Substitutions in a minibinder against phosphoglycolate phosphatase

The target was phosphoglycolate phosphatase from Bacillota, possibly a single domain of it.

Target sequence: MINTIIFDLDGTLVDSLEDLADTVNILLNKRGYPAHELDQYRYFVGNGVIKLIERALPQEHKDEVIVLKQEFDEKYSLNCLNKTNAYPGVNELLEKLKKLGFNLAVVTNKPQEHAIKITKTLFPDYFKYVFGNSMRHPKKPDPCLTNLVIDLFDVKKNEVIYIGDSDVDIQTAKNAKVKSIGVAWGFRGARELKDSGADYVVDQADEILEVIDDWSK

Starting sequence of the 88-residue minibinder: HETNDELQLRIRQAVEDFGVELDKMGLVEDPEDKRLLDLASHNGTSFLSEDEKKRFYRFLQRQAEKVKGDPEVYAKALKAVAAVRAAL

Modelled complex:
């Protein structure tokens, strides 16, 4: 019986792409480096802030990643809720899951402080645990934080699903040995999710509870 | 005066900083102490029971004693101890 759901944040619960892109483009423009179109950032995001910045920098300036990361964290702390909001249907899904008594958590490669700020503002009182990137634990697709959530809820792996929008999320679920649902509305789309081996792919949030019910039979 | 949100952020940061040193030194052997350290380094003491807070506080005090010989690590230990004490 499925009773526990672990969500990715960016591209799954929230459409954060524009705030991320705006923040990185501000830093690039300050240095006179080429900015990128919003859609290009879909392929830069997902593997943590250092990778996001590395992918955005010109090849000859990639040694500036650490300096830009520090500036990114400062600027993004001010900008992370400018345009970031829940995807359609997500709030309704979370309310239904809460009323049904599901264990709910977030595991994201977004830095811990930003993840907490966004989830506390947009999803107050839904998530028992919010685990973002930190110094003590490896990033996804390492299953460390996912396994920590499972241990904290004191549940079995066959009672857990992982919901995300990218190959990193699907690989995380595989590494943790839990079932996965890929959400096609996020940054990467249905083809990548299917190719990565998602156990199911949905186009809309209201499909998720039906899939969970089918799997709990 | 410090709000609870500000206190919990300070706890998280102090515990994470000391926790990195404890990881390097291999000083977290008991699974329950490890569980509390992992949770506090992400969420502070917000989800710890009163008994768990007291256990975690005593754990930090014991680990602080073990690192007294390293002034930089000891400073991190003292910050973590003081932060958690404020939540008791």
């Amino acid at each position: 019986m499925i009773n526990t759901i672990i969500f990715d944040l960016d591209g799954t619960l929230v459409d954060s792409l524009e705030d991320l892109a705006d923040t990185v483009n501000i830093l690039l423009n300050k240095r006179g480096y080429p900015a990128h179109e919003l859609d290009q950032y879909r392929y830069f995001v997902g593997n943590g802030v250092i990778k996001l910045i590395e992918r955005a920098l010109p090849q000859e300036h990639k040694d500036e990643v650490i300096v830009l990361k520090q500036e990114f964290d400062e600027k993004y702390s001010l900008n992370c809720l400018n345009k970031t909001n829940a995807y359609p249907g997500v709030n309704e899904l979370l309310e239904k899951l809460k009323k049904l008594g599901f264990n709910l958590a977030v595991v994201t490669n977004k830095p811990q402080e930003h993840a907490i700020k966004i989830t506390k503002t947009l999803f107050p009182d839904y998530f028992k645990y919010v685990f973002g990137n930190s110094m003590r634990h490896p990033k996804k697709p390492d299953p460390c934080l996912t396994n920590l959530v499972i241990d904290l809820f004191d549940v079995k792996k066959n009672e857990v699903i992982y919901i995300g929008d990218s190959d990193v999320d699907i690989q995380t679920a595989k590494n943790a040995k839990v079932k996965s649902i890929g959400v096609a509305w996020g940054f990467r789309g249905a083809r990548e999710l299917k190719d990565s081996g998602a156990d199911y792919v949905v186009d809309q949030a209201d499909e998720i509870l039906e899939v969970i019910d089918d799997w709990s039979k | 005066h410090e709000t609870n949100d500000e206190l919990q952020l300070r706890i998280r940061q102090a515990v994470e900083d000391f926790g990195v040193e404890l990881d390097k030194m291999g000083l977290v052997e008991d699974p329950e102490d490890k569980r509390l350290l992992d949770l506090a380094s992400h969420n502070g003491t917000s989800f710890l029971s009163e008994d768990e807070k007291k256990r975690f506080y005593r754990f930090l005090q014991r680990q602080a004693e073990k690192v007294k010989g390293d002034p930089e690590v000891y400073a991190k230990a003292l910050k973590a101890v003081a932060a958690v004490r404020a939540a008791l």

All structures and changes in binding described here were predicted by computation, and none was measured.

The verdict on H42I, the first candidate, was essentially unchanged predicted binding. In the binder's second helix, H42 lay against target Q112, F131 and H137 and made a backbone hydrogen bond to Q112. Isoleucine kept that bond and the packing with F131 and H137, though not with Q112. The histidine ring therefore seemed replaceable, but the starting sequence remained the best design so far.

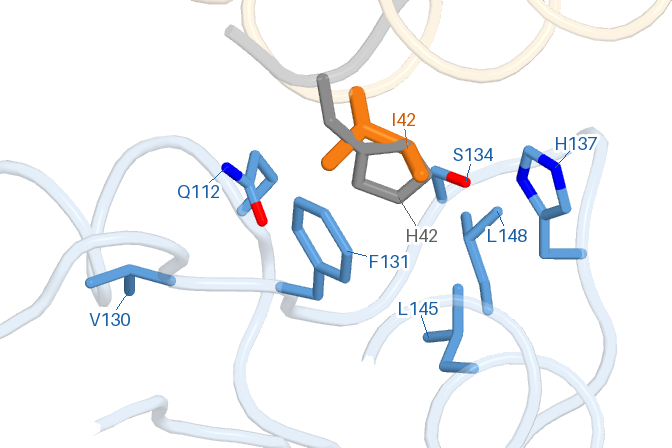
H42I is shown with the old side chain in gray, the new one in orange, and target residues including Q112, F131 and H137 in blue. Throughout, dashed lines are the polar contacts of just the one model drawn; the text counts only contacts that most of the models share.

H42Q in the binder was expected to lower affinity for the target. This candidate could not be placed reliably on the target, so its contacts were unknown. Glutamine is flexible and ends in a polar amide, which may have made it a poorer neighbor for target F131 than histidine or isoleucine.

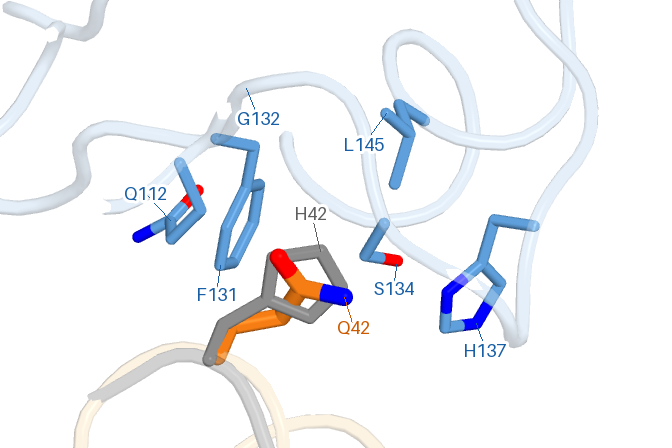
The H42Q variant is laid onto the earlier design's pose, beside target Q112, F131, S134 and H137.

S41P was likely a setback for predicted binding. Binder S41, in the second helix, had formed a hydrogen bond with target R136, and the proline candidate gave no trustworthy arrangement of the complex. Proline lacks both serine's hydroxyl and the backbone amide hydrogen that a helix normally uses, so it could have removed the bond and disturbed the helix at once.

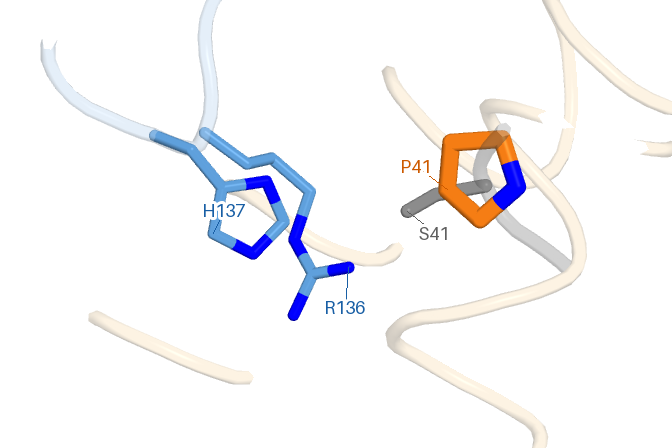
S41P is shown with target R136 and H137.

For N43E, the predicted verdict was reduced binding. N43, also in the binder's second helix, only grazed target Q112, I116, V130 and F131. Where the glutamate would sit was uncertain, but these neighbors are mostly nonpolar, and drawing a charge out of water toward such a surface is usually costly.

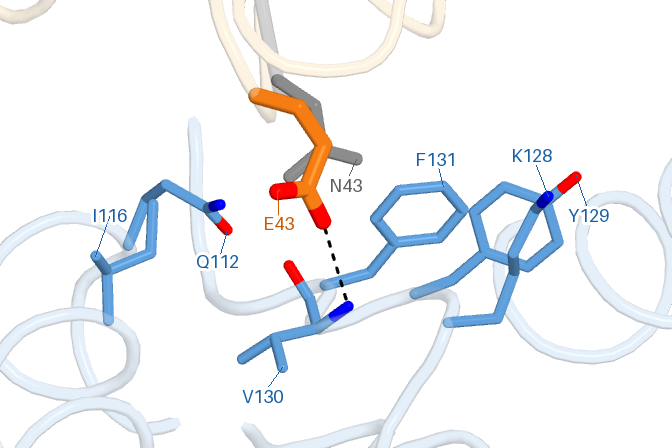
N43E is shown with target residues including Q112, I116, V130 and F131.

N43M in the binder was expected to raise affinity for the target by a large margin. Where asparagine had made only glancing contact, methionine settled against target I116, Y129, V130 and F131. Its long, flexible, nonpolar side chain probably covered a hydrophobic patch that had gone largely unused. The gain came despite lost packing between binder R12 and target Q112, and between binder F47 and target K128. This candidate became the best design so far.

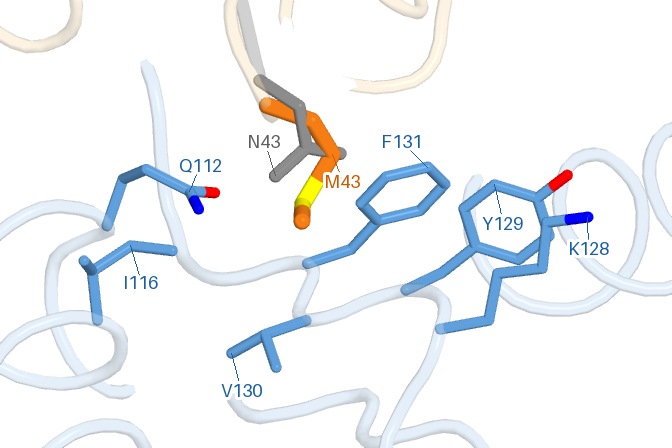
N43M is shown with target residues including I116, Y129, V130 and F131.

V20A was likely a step backward in modelled binding. In the binder's first helix, V20 rested on target M135, and alanine still touched that residue. Binder E16 even gained hydrogen bonds to target S134 and the backbone of R136, so the contacts alone did not explain the loss. Perhaps the smaller side chain covered the methionine less fully. Valine was retained.

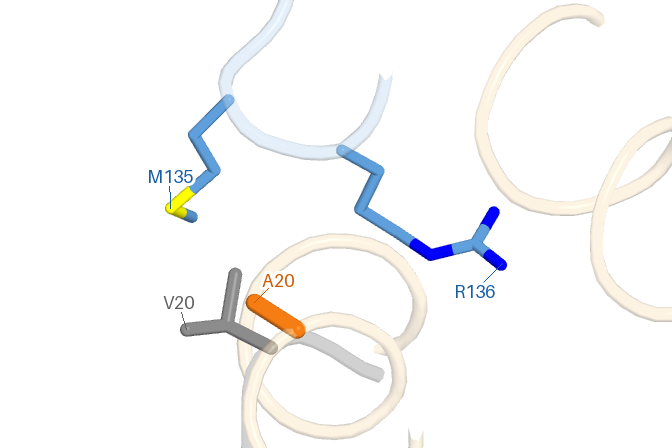
V20A is shown with target M135 and R136.

The verdict on D38W was greatly reduced predicted binding. From the second helix, binder D38 had formed a salt bridge with target R136 and a hydrogen bond with H137, while lying against H137 and L148. No dependable binding position emerged with tryptophan. Its large, neutral ring could not replace the charge pairing and may also have been too bulky for the site.

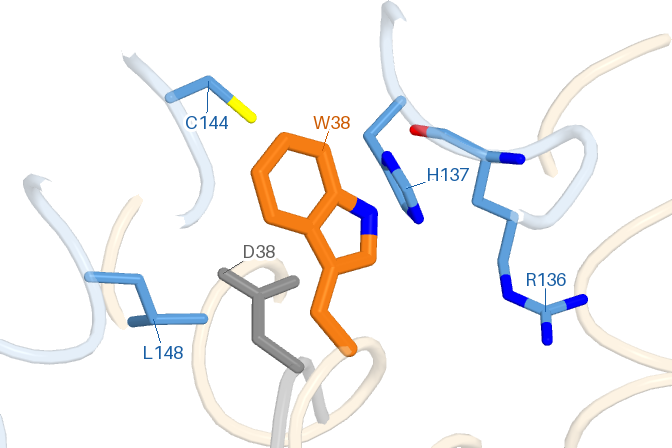
D38W is shown with target R136, H137, C144 and L148.

F47L was expected to raise the binder's affinity for the target. In the best design so far, F47 sat in a binder loop and only brushed target K128. Leucine packed against both K128 and Y129, although binder L39 lost its contact with target F131. A smaller, branched side chain apparently fitted this spot better than a rigid ring. F47L was carried forward alongside N43M.

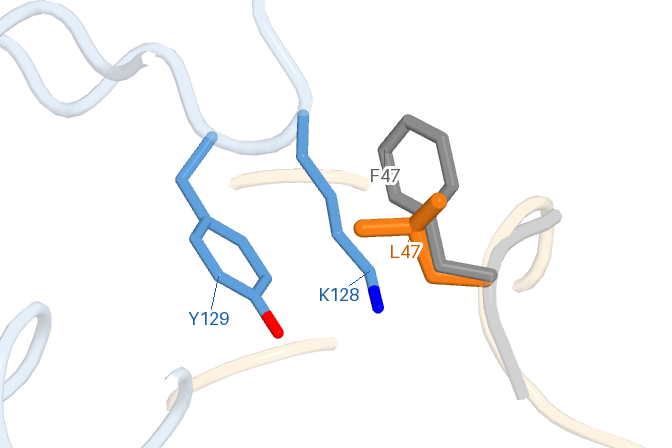
F47L is shown with target K128 and Y129.

H42L was likely an improvement in computed binding. Leucine preserved the backbone hydrogen bond to target Q112 and the packing against F131 and H137, giving up only the packing with Q112. A nonpolar side chain plausibly suited those rings. Yet isoleucine had reached the same partners without a gain, so either leucine's shape or the substitutions adopted since then may have mattered. The best design so far now carried H42L, N43M and F47L.

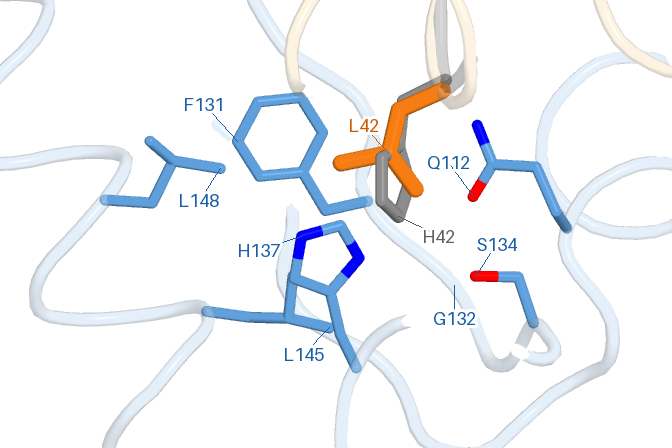
H42L is shown with target residues including Q112, F131, H137 and L145.

For D23Y, the computed verdict was weaker binding. D23, in the binder's first helix, had made a salt bridge with target R136, whereas tyrosine simply leaned against the arginine. Binder E16 gained a salt bridge to R136 and a hydrogen bond to its backbone, and the positive charge of binder K34 no longer sat close to it. That these favorable shifts did not compensate suggested that the negative charge at position 23 was worth keeping.

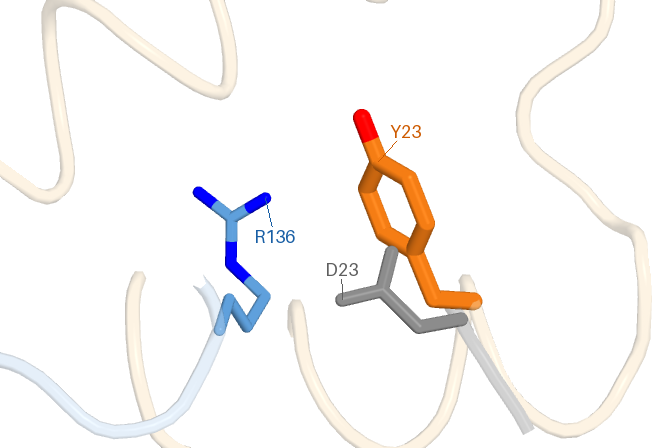
D23Y is shown with target R136.

D38T in the binder was expected to lower affinity. Threonine stayed against target L148 but lost the salt bridge to R136 and both the hydrogen bond and the packing with H137. The close approach of binder K34 to the similarly charged R136 also disappeared, without rescuing the candidate. Since a small replacement and a large one had both done worse, aspartate's polar interactions probably mattered beyond its size.

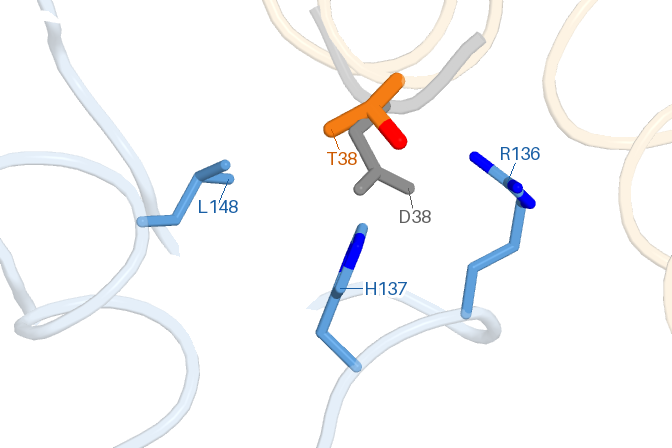
D38T is shown with target R136, H137 and L148.

M43E was likely a setback for predicted affinity. In the best design so far, binder M43 lay across target Y129, V130 and F131. Glutamate made a hydrogen bond to the backbone of V130 but packed only against F131. The new bond apparently did not repay the lost nonpolar contact and the cost of bringing in a charge, which agreed with the result for N43E.

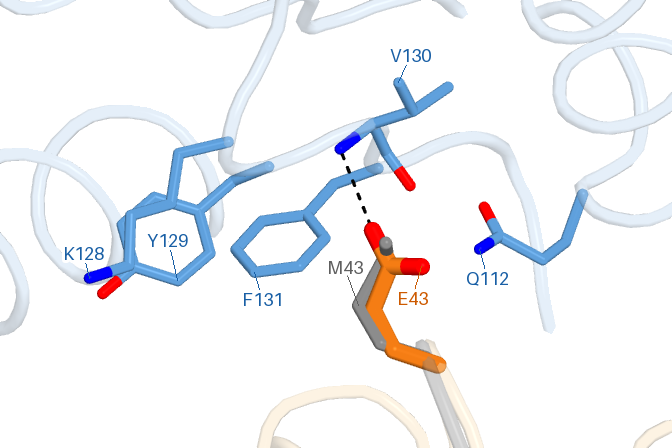
M43E is shown with target residues including Y129, V130 and F131.

The verdict on L42Q was sharply reduced binding in the prediction. Glutamine kept leucine's contacts with target Q112, F131 and H137 and added a hydrogen bond to S134. Elsewhere, binder D38 lost its hydrogen bond to target H137, and binder M43 lost its packing with target V130. Binder R12 shifted from target I116 to Q112, while binder L39 regained target F131. Glutamine had now done poorly here in two backgrounds, suggesting that an amide was ill suited to the site and could unsettle neighboring interactions, even when it found a partner of its own.

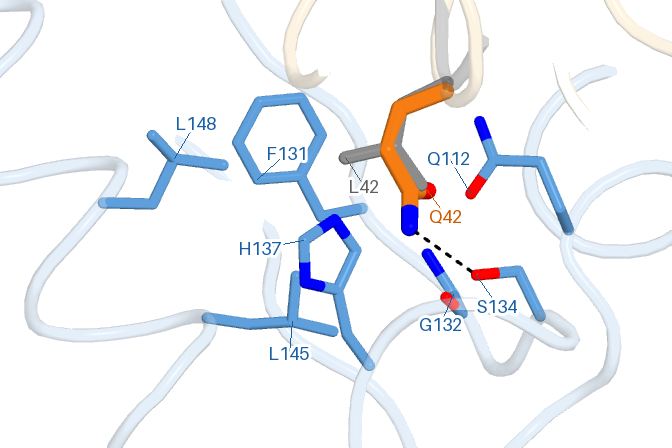
L42Q is shown with target residues including Q112, F131, S134 and H137.

E32N in the binder was expected to leave affinity for the target about where it was. Neither residue at this position in the second helix made lasting contact with the target. Binder R35 gained a salt bridge with target D151, and binder L39 gained packing with target F131, but these brought no clear benefit and the substitution was not kept.

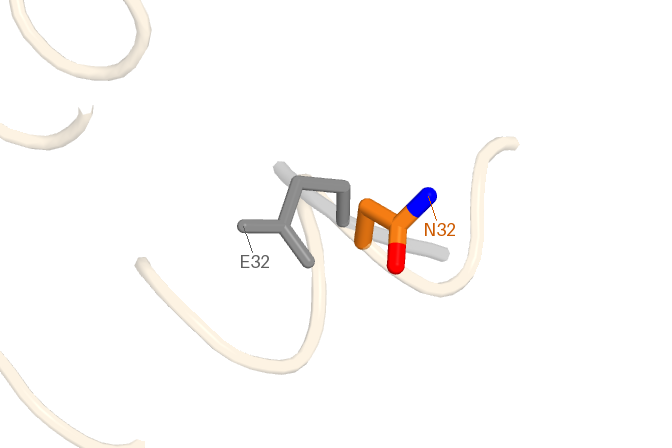
E32N is shown with no target residue near enough to be drawn.

S41R was likely a major setback for modelled binding. It replaced the serine that hydrogen-bonded to target R136, and the resulting complex was too uncertain to read. A long, positive side chain beside the target's arginine could have caused both crowding and repulsion. Taken with S41P, this suggested a need for a small hydrogen-bonding residue that the helix could accommodate.

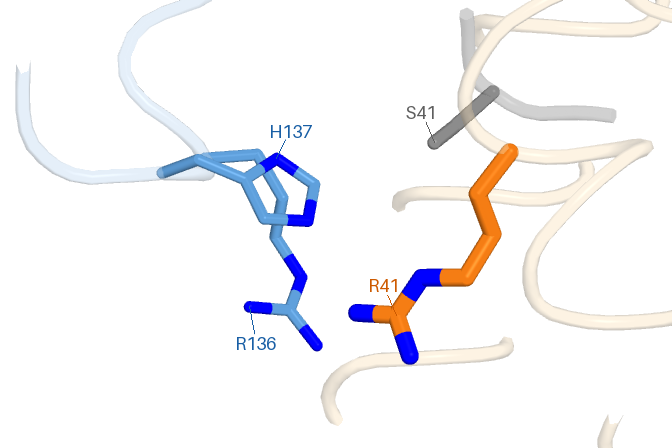
S41R is shown with target R136 and H137.

For L37Y, the predicted verdict was roughly unchanged binding. Leucine and tyrosine each rested against target R136 from the binder's second helix, so the position seemed to accept either an aliphatic or an aromatic surface. Binder K34 no longer lay close to R136, but relieving that possible repulsion made no evident difference. Leucine stayed.

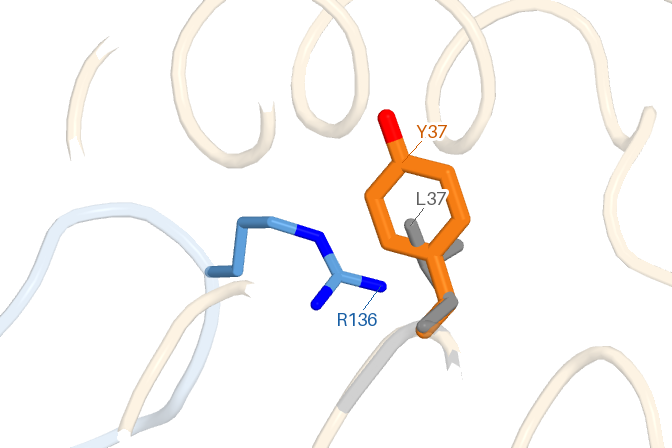
L37Y is shown with target R136.

Y74H in the binder was expected to leave affinity essentially intact. Position 74 lay in the fourth helix, where neither tyrosine nor histidine consistently reached the target. That probably explained the neutral result, and the substitution was not adopted.

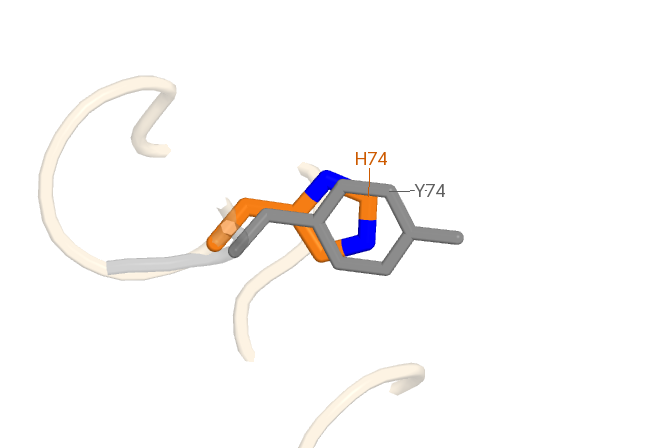
Y74H is shown with no target residue near enough to be drawn.

The best design overall combined H42L, N43M and F47L. It was predicted to bind far better than the starting design, and its interface was modelled with confidence.

Final sequence: HETNDELQLRIRQAVEDFGVELDKMGLVEDPEDKRLLDLASLMGTSLLSEDEKKRFYRFLQRQAEKVKGDPEVYAKALKAVAAVRAAL

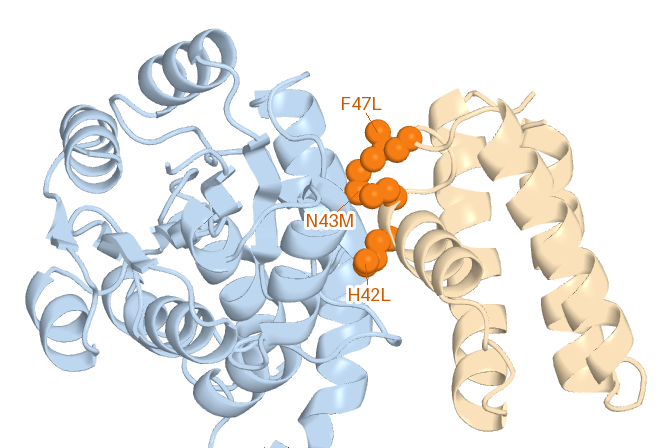
The whole final complex is shown with the target in pale blue, the binder in pale orange, and the side chains that differ from the start as orange spheres.

The predictions favored a binder that brought well-fitted nonpolar side chains to the target strand running from Y129 to F131. Methionine at binder position 43 lay across that strand and gave the largest single gain. Leucine was favored at 42, against target F131 and H137, and at 47, against target Y129. Hydrophobic character alone did not seem sufficient, since leucine outperformed phenylalanine at 47 and isoleucine only matched histidine at 42.

Around target R136 and H137, the predictions favored acidic and small polar partners. Binder D23 and D38 formed salt bridges with R136, D38 also hydrogen-bonded to H137, and binder S41 hydrogen-bonded to R136. Nearby, valine at binder position 20 was preferred to alanine against target M135. The final interface also included salt bridges from binder D5 and R12 to target K120 and E113, respectively, and a hydrogen bond from binder E16 to the backbone of target M135, although no substitution tested their importance.

The predictions disfavored glutamine at binder position 42, glutamate at 43, proline or arginine at 41, and the neutral replacements tried at 23 and 38. Positions 32, 37 and 74 tolerated their substitutions without benefit. Added hydrogen bonds did not by themselves signal better predicted binding, and the favored designs kept both the nonpolar cover over the target strand and the polar network around target R136.